# Fitting a helical minibinder to a DUF5615 protein

The starting design was a 72-residue minibinder that laid two of its three helices against the strands and C-terminal tail of a bacterial DUF5615 domain-containing protein.

Target sequence: MRIFADENIARSVVIGLRKAGHDVLHALDNMSGATDEQIMATAQKEDRVILTHDHDFGNVLRFPLHEHAGVFILRYRLSEPEHVFAILSSQLSQISFEQINNHVAVFQETEVRIFPLN

Starting binder: QLSLPALVRRVFAQIFEEGRRYASRETLERLYRLYERQGPKIDSASNSELIDMLDDLWDLARAIRRERRRRQ

In silico complex, binder last:
Amino acid sequence: MRIFADENIARSVVIGLRKAGHDVLHALDNMSGATDEQIMATAQKEDRVILTHDHDFGNVLRFPLHEHAGVFILRYRLSEPEHVFAILSSQLSQISFEQINNHVAVFQETEVRIFPLN
Amino acid sequence: QLSLPALVRRVFAQIFEEGRRYASRETLERLYRLYERQGPKIDSASNSELIDMLDDLWDLARAIRRERRRRQ
């Protein structure tokens, strides 16, 4: 999956997702000093889903969602990077691009909730 | 074009449409009560609160869809 990981995503999660075969860009590596608008524009241009945590995602969702490949909001109870990677990697293997294109997906340990509804 | 508040409003509309057609009276009351409490707050809510609203709406949608199946 093509992913743009926000700066609040741990490097170990990004590295793990790359090893699992995902094409991941990380805001800390590629866009130091970039504005939120520049980050969003890059994700749109490259057809990347944006990956961010629930409590830190305010910067991402200031902008309209209409031109996104999707926004993945992590809402796990445990925030430790190994836990996040293990659960997220498993859940991503179960999701098709058609389900997530132009959608917001909220990730919890028990399920992924996708909006708007089917 | 959807902002997060606009997404919440769109999901409310989806559930009202399904609820009007398929929901039990009890479930429809839950939907109206949720909208009375949360509807006025949508434009001023934090992102975390908006996602909480989406989660509540997800649970209502599941209930409505289960009730639809029982009426087959």

Every structure and every change in binding described here was predicted by computation, and none was confirmed by measurement.

Helix 1 made mostly hydrophobic contacts, with binder L7 and V11 resting on target F115 and P116. Helix 3 combined packing, through I51, L54 and W58, with salt bridges from its aspartates D52, D55 and D59 to the target's R75 and R113 pair. Each candidate below carried script-chosen mutations to the parent sequence, meaning the best design at that point. Mutations always refer to the binder.

## Around the target's tail

Under R10L/Q14V/N47Q, interaction with the target was predicted to be strongly disfavoured. In the parent sequence, R10 lay against target P116, Q14 hydrogen-bonded to the backbone of target L117, and N47 touched target F57. The candidate could not be placed reliably on the target. Valine has no side-chain group for that hydrogen bond, though any of the three mutations could have contributed.

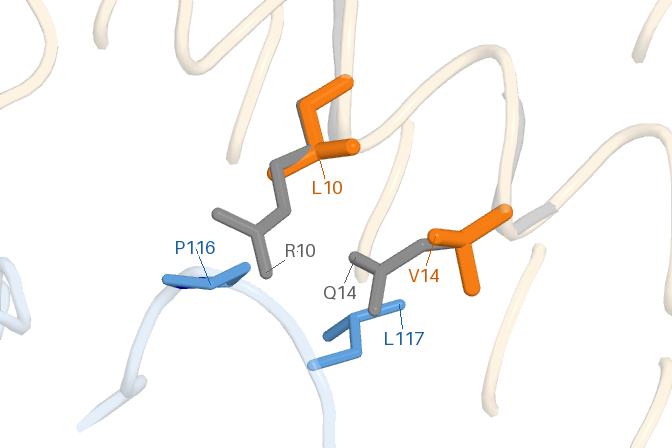
Q14V and R10L laid onto the parent pose near target P116 and L117, with old side chains gray, new ones orange and target residues blue. In every panel, a dashed line is a polar contact in that particular model; a bond that most other predictions lack is treated as absent in the text.

The modelled interaction of R10Y/R65M lost much of its strength against the parent sequence. Binder R10 had rested on target P116, while R65 only grazed target L117 and N118. No dependable structure emerged, so the effects of removing the two arginines could not be separated.

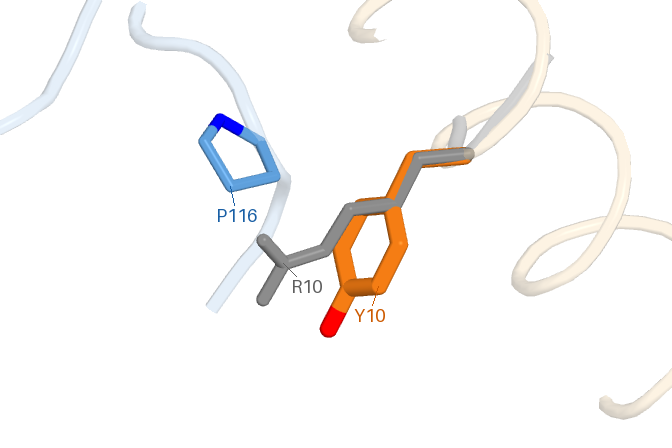
R10Y laid onto the parent pose beside target P116.

The Q14H/R65K mutations severely compromised predicted affinity. Both looked mild, since histidine can hydrogen-bond and lysine keeps the positive charge, yet the binding mode became uncertain. A histidine ring may not have reached the backbone of target L117 as glutamine did, and lysine lacks arginine's broad hydrogen-bonding tip.

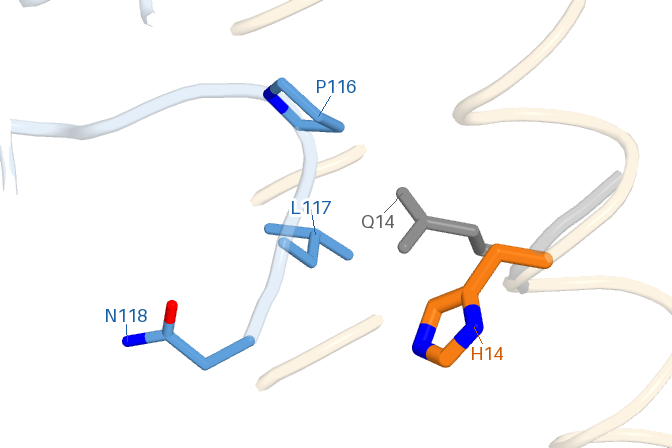
Q14H overlaid on the parent pose, with target P116, L117 and N118.

## The N-terminus and the two contact helices

L2Y/R65Y underperformed the parent sequence by a wide computed margin. Binder L2 had made a backbone-to-backbone hydrogen bond with target L65, which tyrosine could in principle keep, and binder R65 had little contact to lose. The old contacts did not explain the result, and no new ones could be trusted.

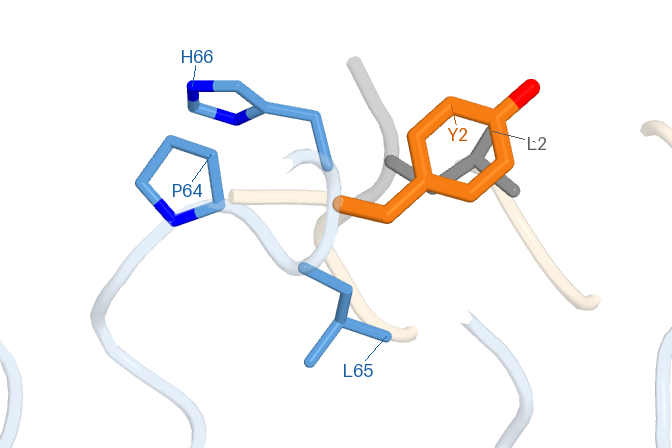
L2Y laid onto the parent pose next to target P64, L65 and H66.

With Q1N/L4D/R62L, binding was expected to be heavily disfavoured, and the model found no convincing placement. Binder Q1 had touched target P64 and H66, L4 had nestled against target F57 and L61, and binder R62 had formed a salt bridge with target E111. Putting aspartate's charge on a hydrophobic patch was a plausible cost, though it was not tested alone.

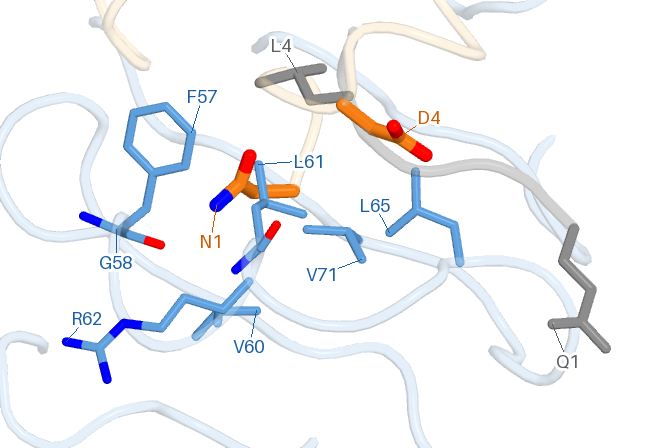
Q1N and L4D overlaid on the parent pose, with target residues including F57, L61 and L65.

The interaction made by L54M/D59E/R62K came out far weaker in the prediction, with no reliable pose. Binder L54 had sat on target F115, while D59 and R62 had paired with target R113 and E111 respectively. Each mutation preserved charge or hydrophobicity, which suggested that length and shape also mattered somewhere in this set.

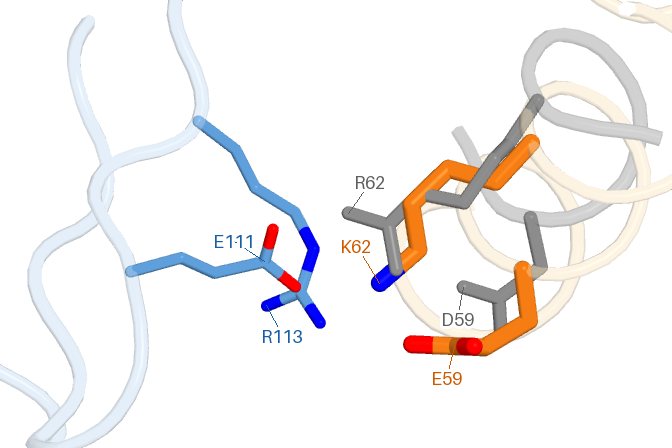
R62K and D59E with target E111 and R113.

L2I/V11D sharply reduced predicted affinity and left the binder's position unresolved. Binder V11 had been tucked against target F115, P116 and L117, where a carboxylate would probably shed water without finding a compensating charge. Isoleucine at position 2 might also have disturbed the backbone bond to target L65.

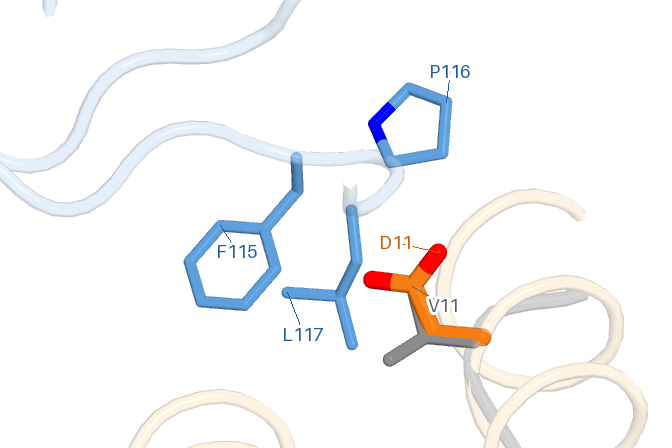
V11D laid onto the parent pose against target F115, P116 and L117.

The set Q14M/I15V/S48V was computed to fall far short of the parent sequence. Binder Q14 and I15 had both contacted target L117, and S48 had shared a backbone hydrogen bond with target R75. Methionine could not reproduce glutamine's hydrogen bond, but without a trustworthy complex this remained only one possible cause.

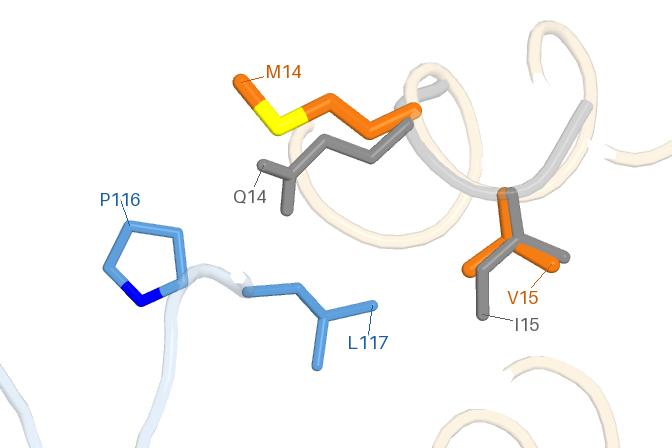
Q14M and I15V overlaid on the parent pose near target P116 and L117.

Under Q14Y alone, the modelled interaction was strongly disfavoured, and no clear binding mode remained. Glutamine had both leaned on target L117 and bonded to its backbone. A slim, flexible amide probably suited that double role better than a large ring, a reading consistent with the losses of the candidates carrying valine, histidine or methionine here.

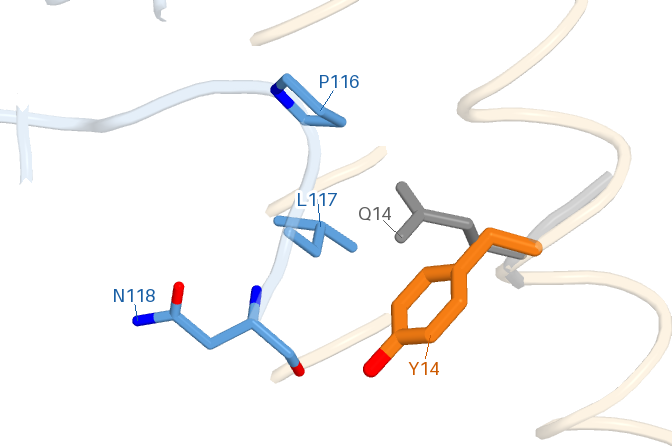
Q14Y laid onto the parent pose, with target P116, L117 and N118.

## Along helix 3

The L54I candidate lost a great deal of predicted binding strength and could not be positioned with confidence. Binder L54 had pressed against the ring of target F115. Isoleucine has the same atoms but branches closer to the backbone, which may have spoiled that fit or strained the helix.

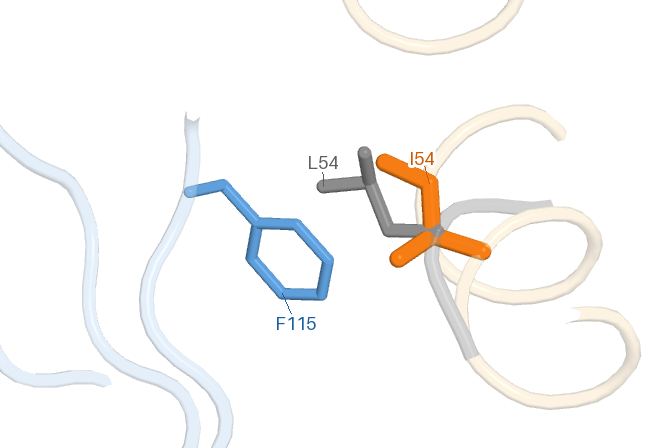
L54I beside target F115.

R65N badly compromised computed affinity, leaving no dependable complex. The arginine had only brushed target L117 and N118, so its contacts did not account for a loss this large.

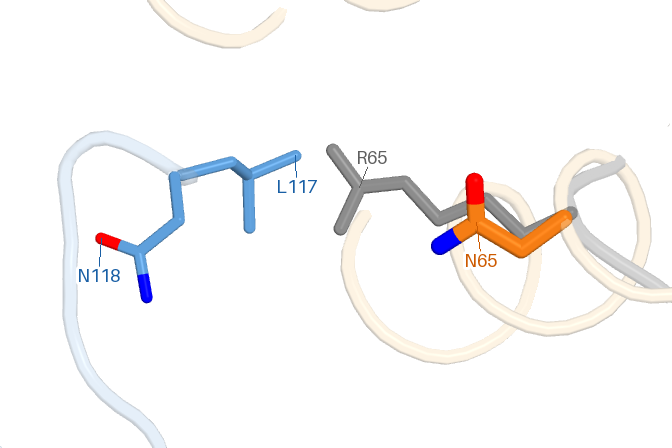
R65N overlaid on the parent pose near target L117 and N118.

R65D trailed the parent sequence by far in the prediction, again without a settled pose. Asparagine and aspartate are short and form helices less readily than arginine. Since the candidates with methionine, lysine or tyrosine here had also lost, something particular to arginine may have mattered. The starting design remained the parent sequence.

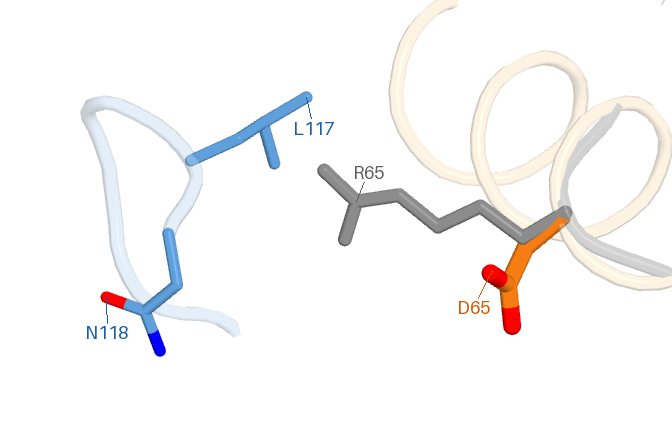
R65D laid onto the parent pose beside target L117 and N118.

## The rim and the hydrophobic centre

Under Q1S, interaction with the target was predicted to be strongly favoured, and this candidate became the parent sequence. Glutamine had touched target P64 and H66, whereas serine kept only H66, and neighbouring binder L2 now just skimmed that loop. A small residue may have been easier to accommodate at the chain's end, but the contacts offered no clear reason for so large a gain.

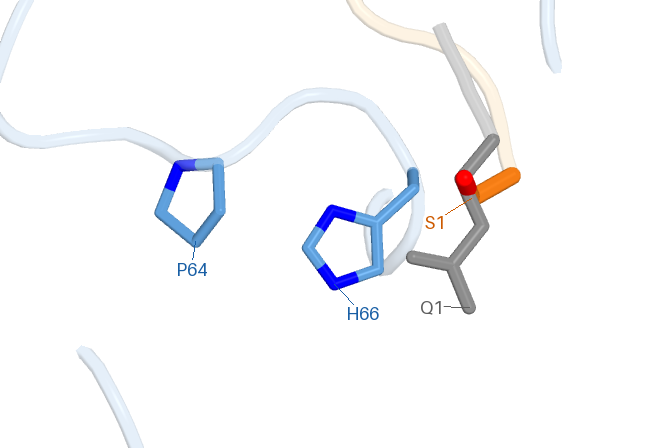
Q1S with target P64 and H66.

The modelled interaction of I51V weakened greatly against the new parent sequence. Isoleucine had packed among target I73, R75 and V106, and valine kept those neighbours while adding target F57. Being one carbon smaller, it may have filled the space less snugly despite touching more residues.

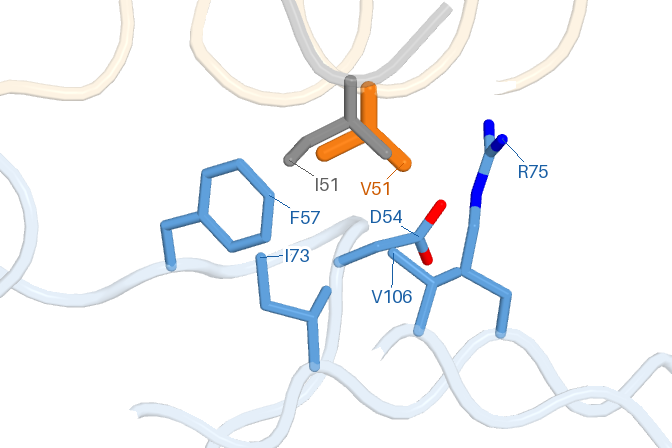
I51V among target D54, F57, I73, R75 and V106.

L2F/R10E cut predicted affinity steeply. Binder L2 had been in slight contact with target L65 and H66, and R10 had lain on target P116. The candidate gave no reliable structure to show whether the larger ring, the reversed charge or their combination was responsible.

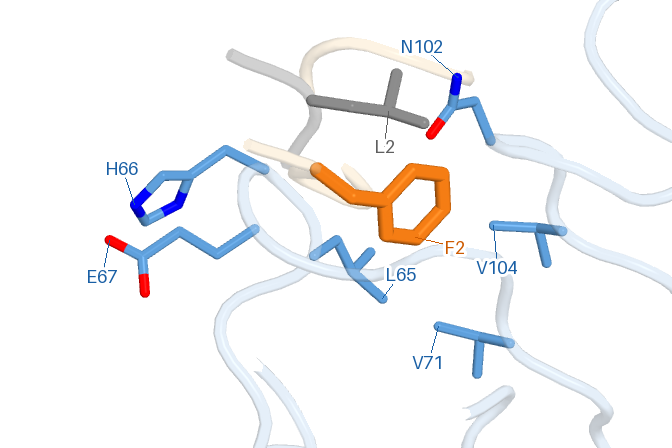
L2F overlaid on the parent pose, with target residues including L65, H66 and V104.

L2F/R33A/R62Q outperformed the parent sequence in the computation, and all three mutations were carried forward. Where leucine had hardly engaged, F2 settled against target L61, L65, H68 and V104 and made a backbone hydrogen bond with L65, although binder S1 lost target H66. Position 33, on helix 2, had no lasting contact before or after.

Binder R62 had bridged to target E111 while sitting close to the like charge of target R113, and Q62 did neither. Better packing and relief of that repulsion could both have helped, but no mutation was isolated.

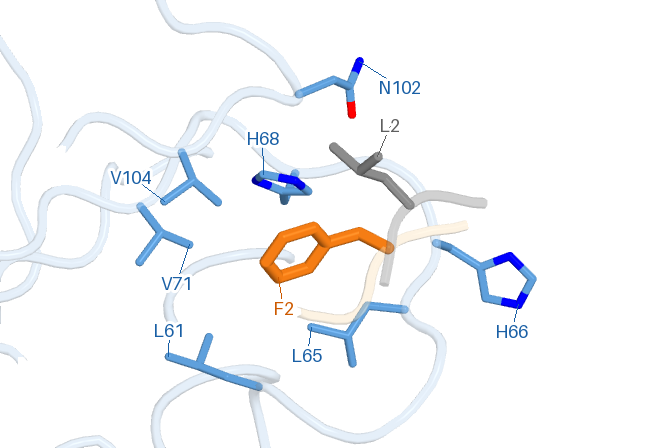
L2F among target residues including L61, L65, H68 and V104.

With R10E/I15V, binding was predicted to be favoured, and both mutations were kept. E10 rested on target P116 as arginine had, while V15 largely withdrew from target L117, so the contacts did not explain the gain. Both mutations had appeared in losing candidates, which suggested that their effects depended on the surrounding sequence or had been masked by other changes.

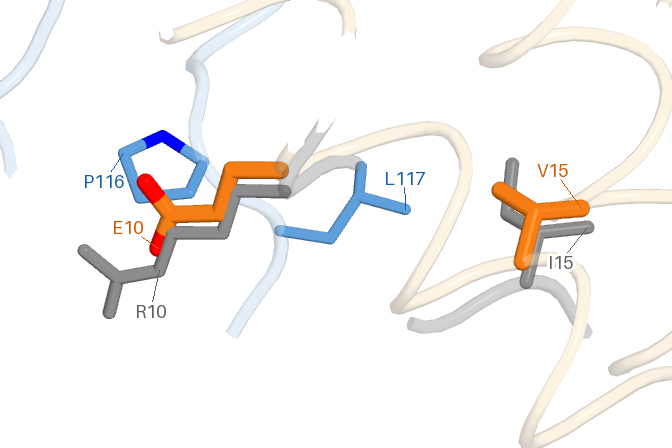
R10E and I15V with target P116 and L117.

## The whole complex

The best design overall was Q1S/L2F/R10E/I15V/R33A/R62Q, predicted to bind far better than the start through a confidently modelled interface.

Final binder: SFSLPALVREVFAQVFEEGRRYASRETLERLYALYERQGPKIDSASNSELIDMLDDLWDLAQAIRRERRRRQ

The central contacts survived. At the edges, binder F2 now packed only on target L65, L4 made a backbone hydrogen bond with target L61, and R65 bonded to the backbone of target N118.

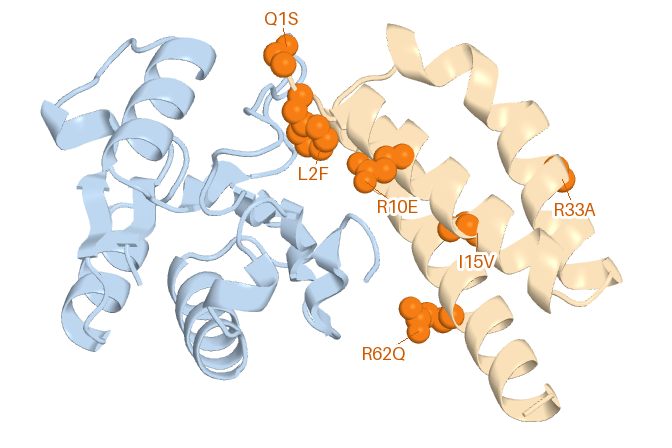
The final complex, with the target pale blue, the binder pale orange and side chains that differ from the start as orange spheres.

## What this target wants from a binder

The predictions favoured a closely fitted hydrophobic face: binder L7, V11, L54 and W58 around target F115 and its neighbours, I51 against target I73 and V106, and L4 on target L61. Beside it, the best design kept the acidic D52, D55 and D59 facing target R75 and R113. Along the target's tail, glutamine at binder position 14 and arginine at 65 were preferred, both ending up hydrogen-bonded to its backbone.

Predicted gains came from outside the centre. Serine at binder position 1 helped on its own, while an aromatic residue at 2, a neutral one at 62, glutamate at 10 and valine at 15 were favoured only within combinations.

The predictions argued against reshaping binder I51 or L54, even conservatively, and against replacing Q14 or R65. Less directly, they also warned against putting a charge at the hydrophobic positions 4 and 11.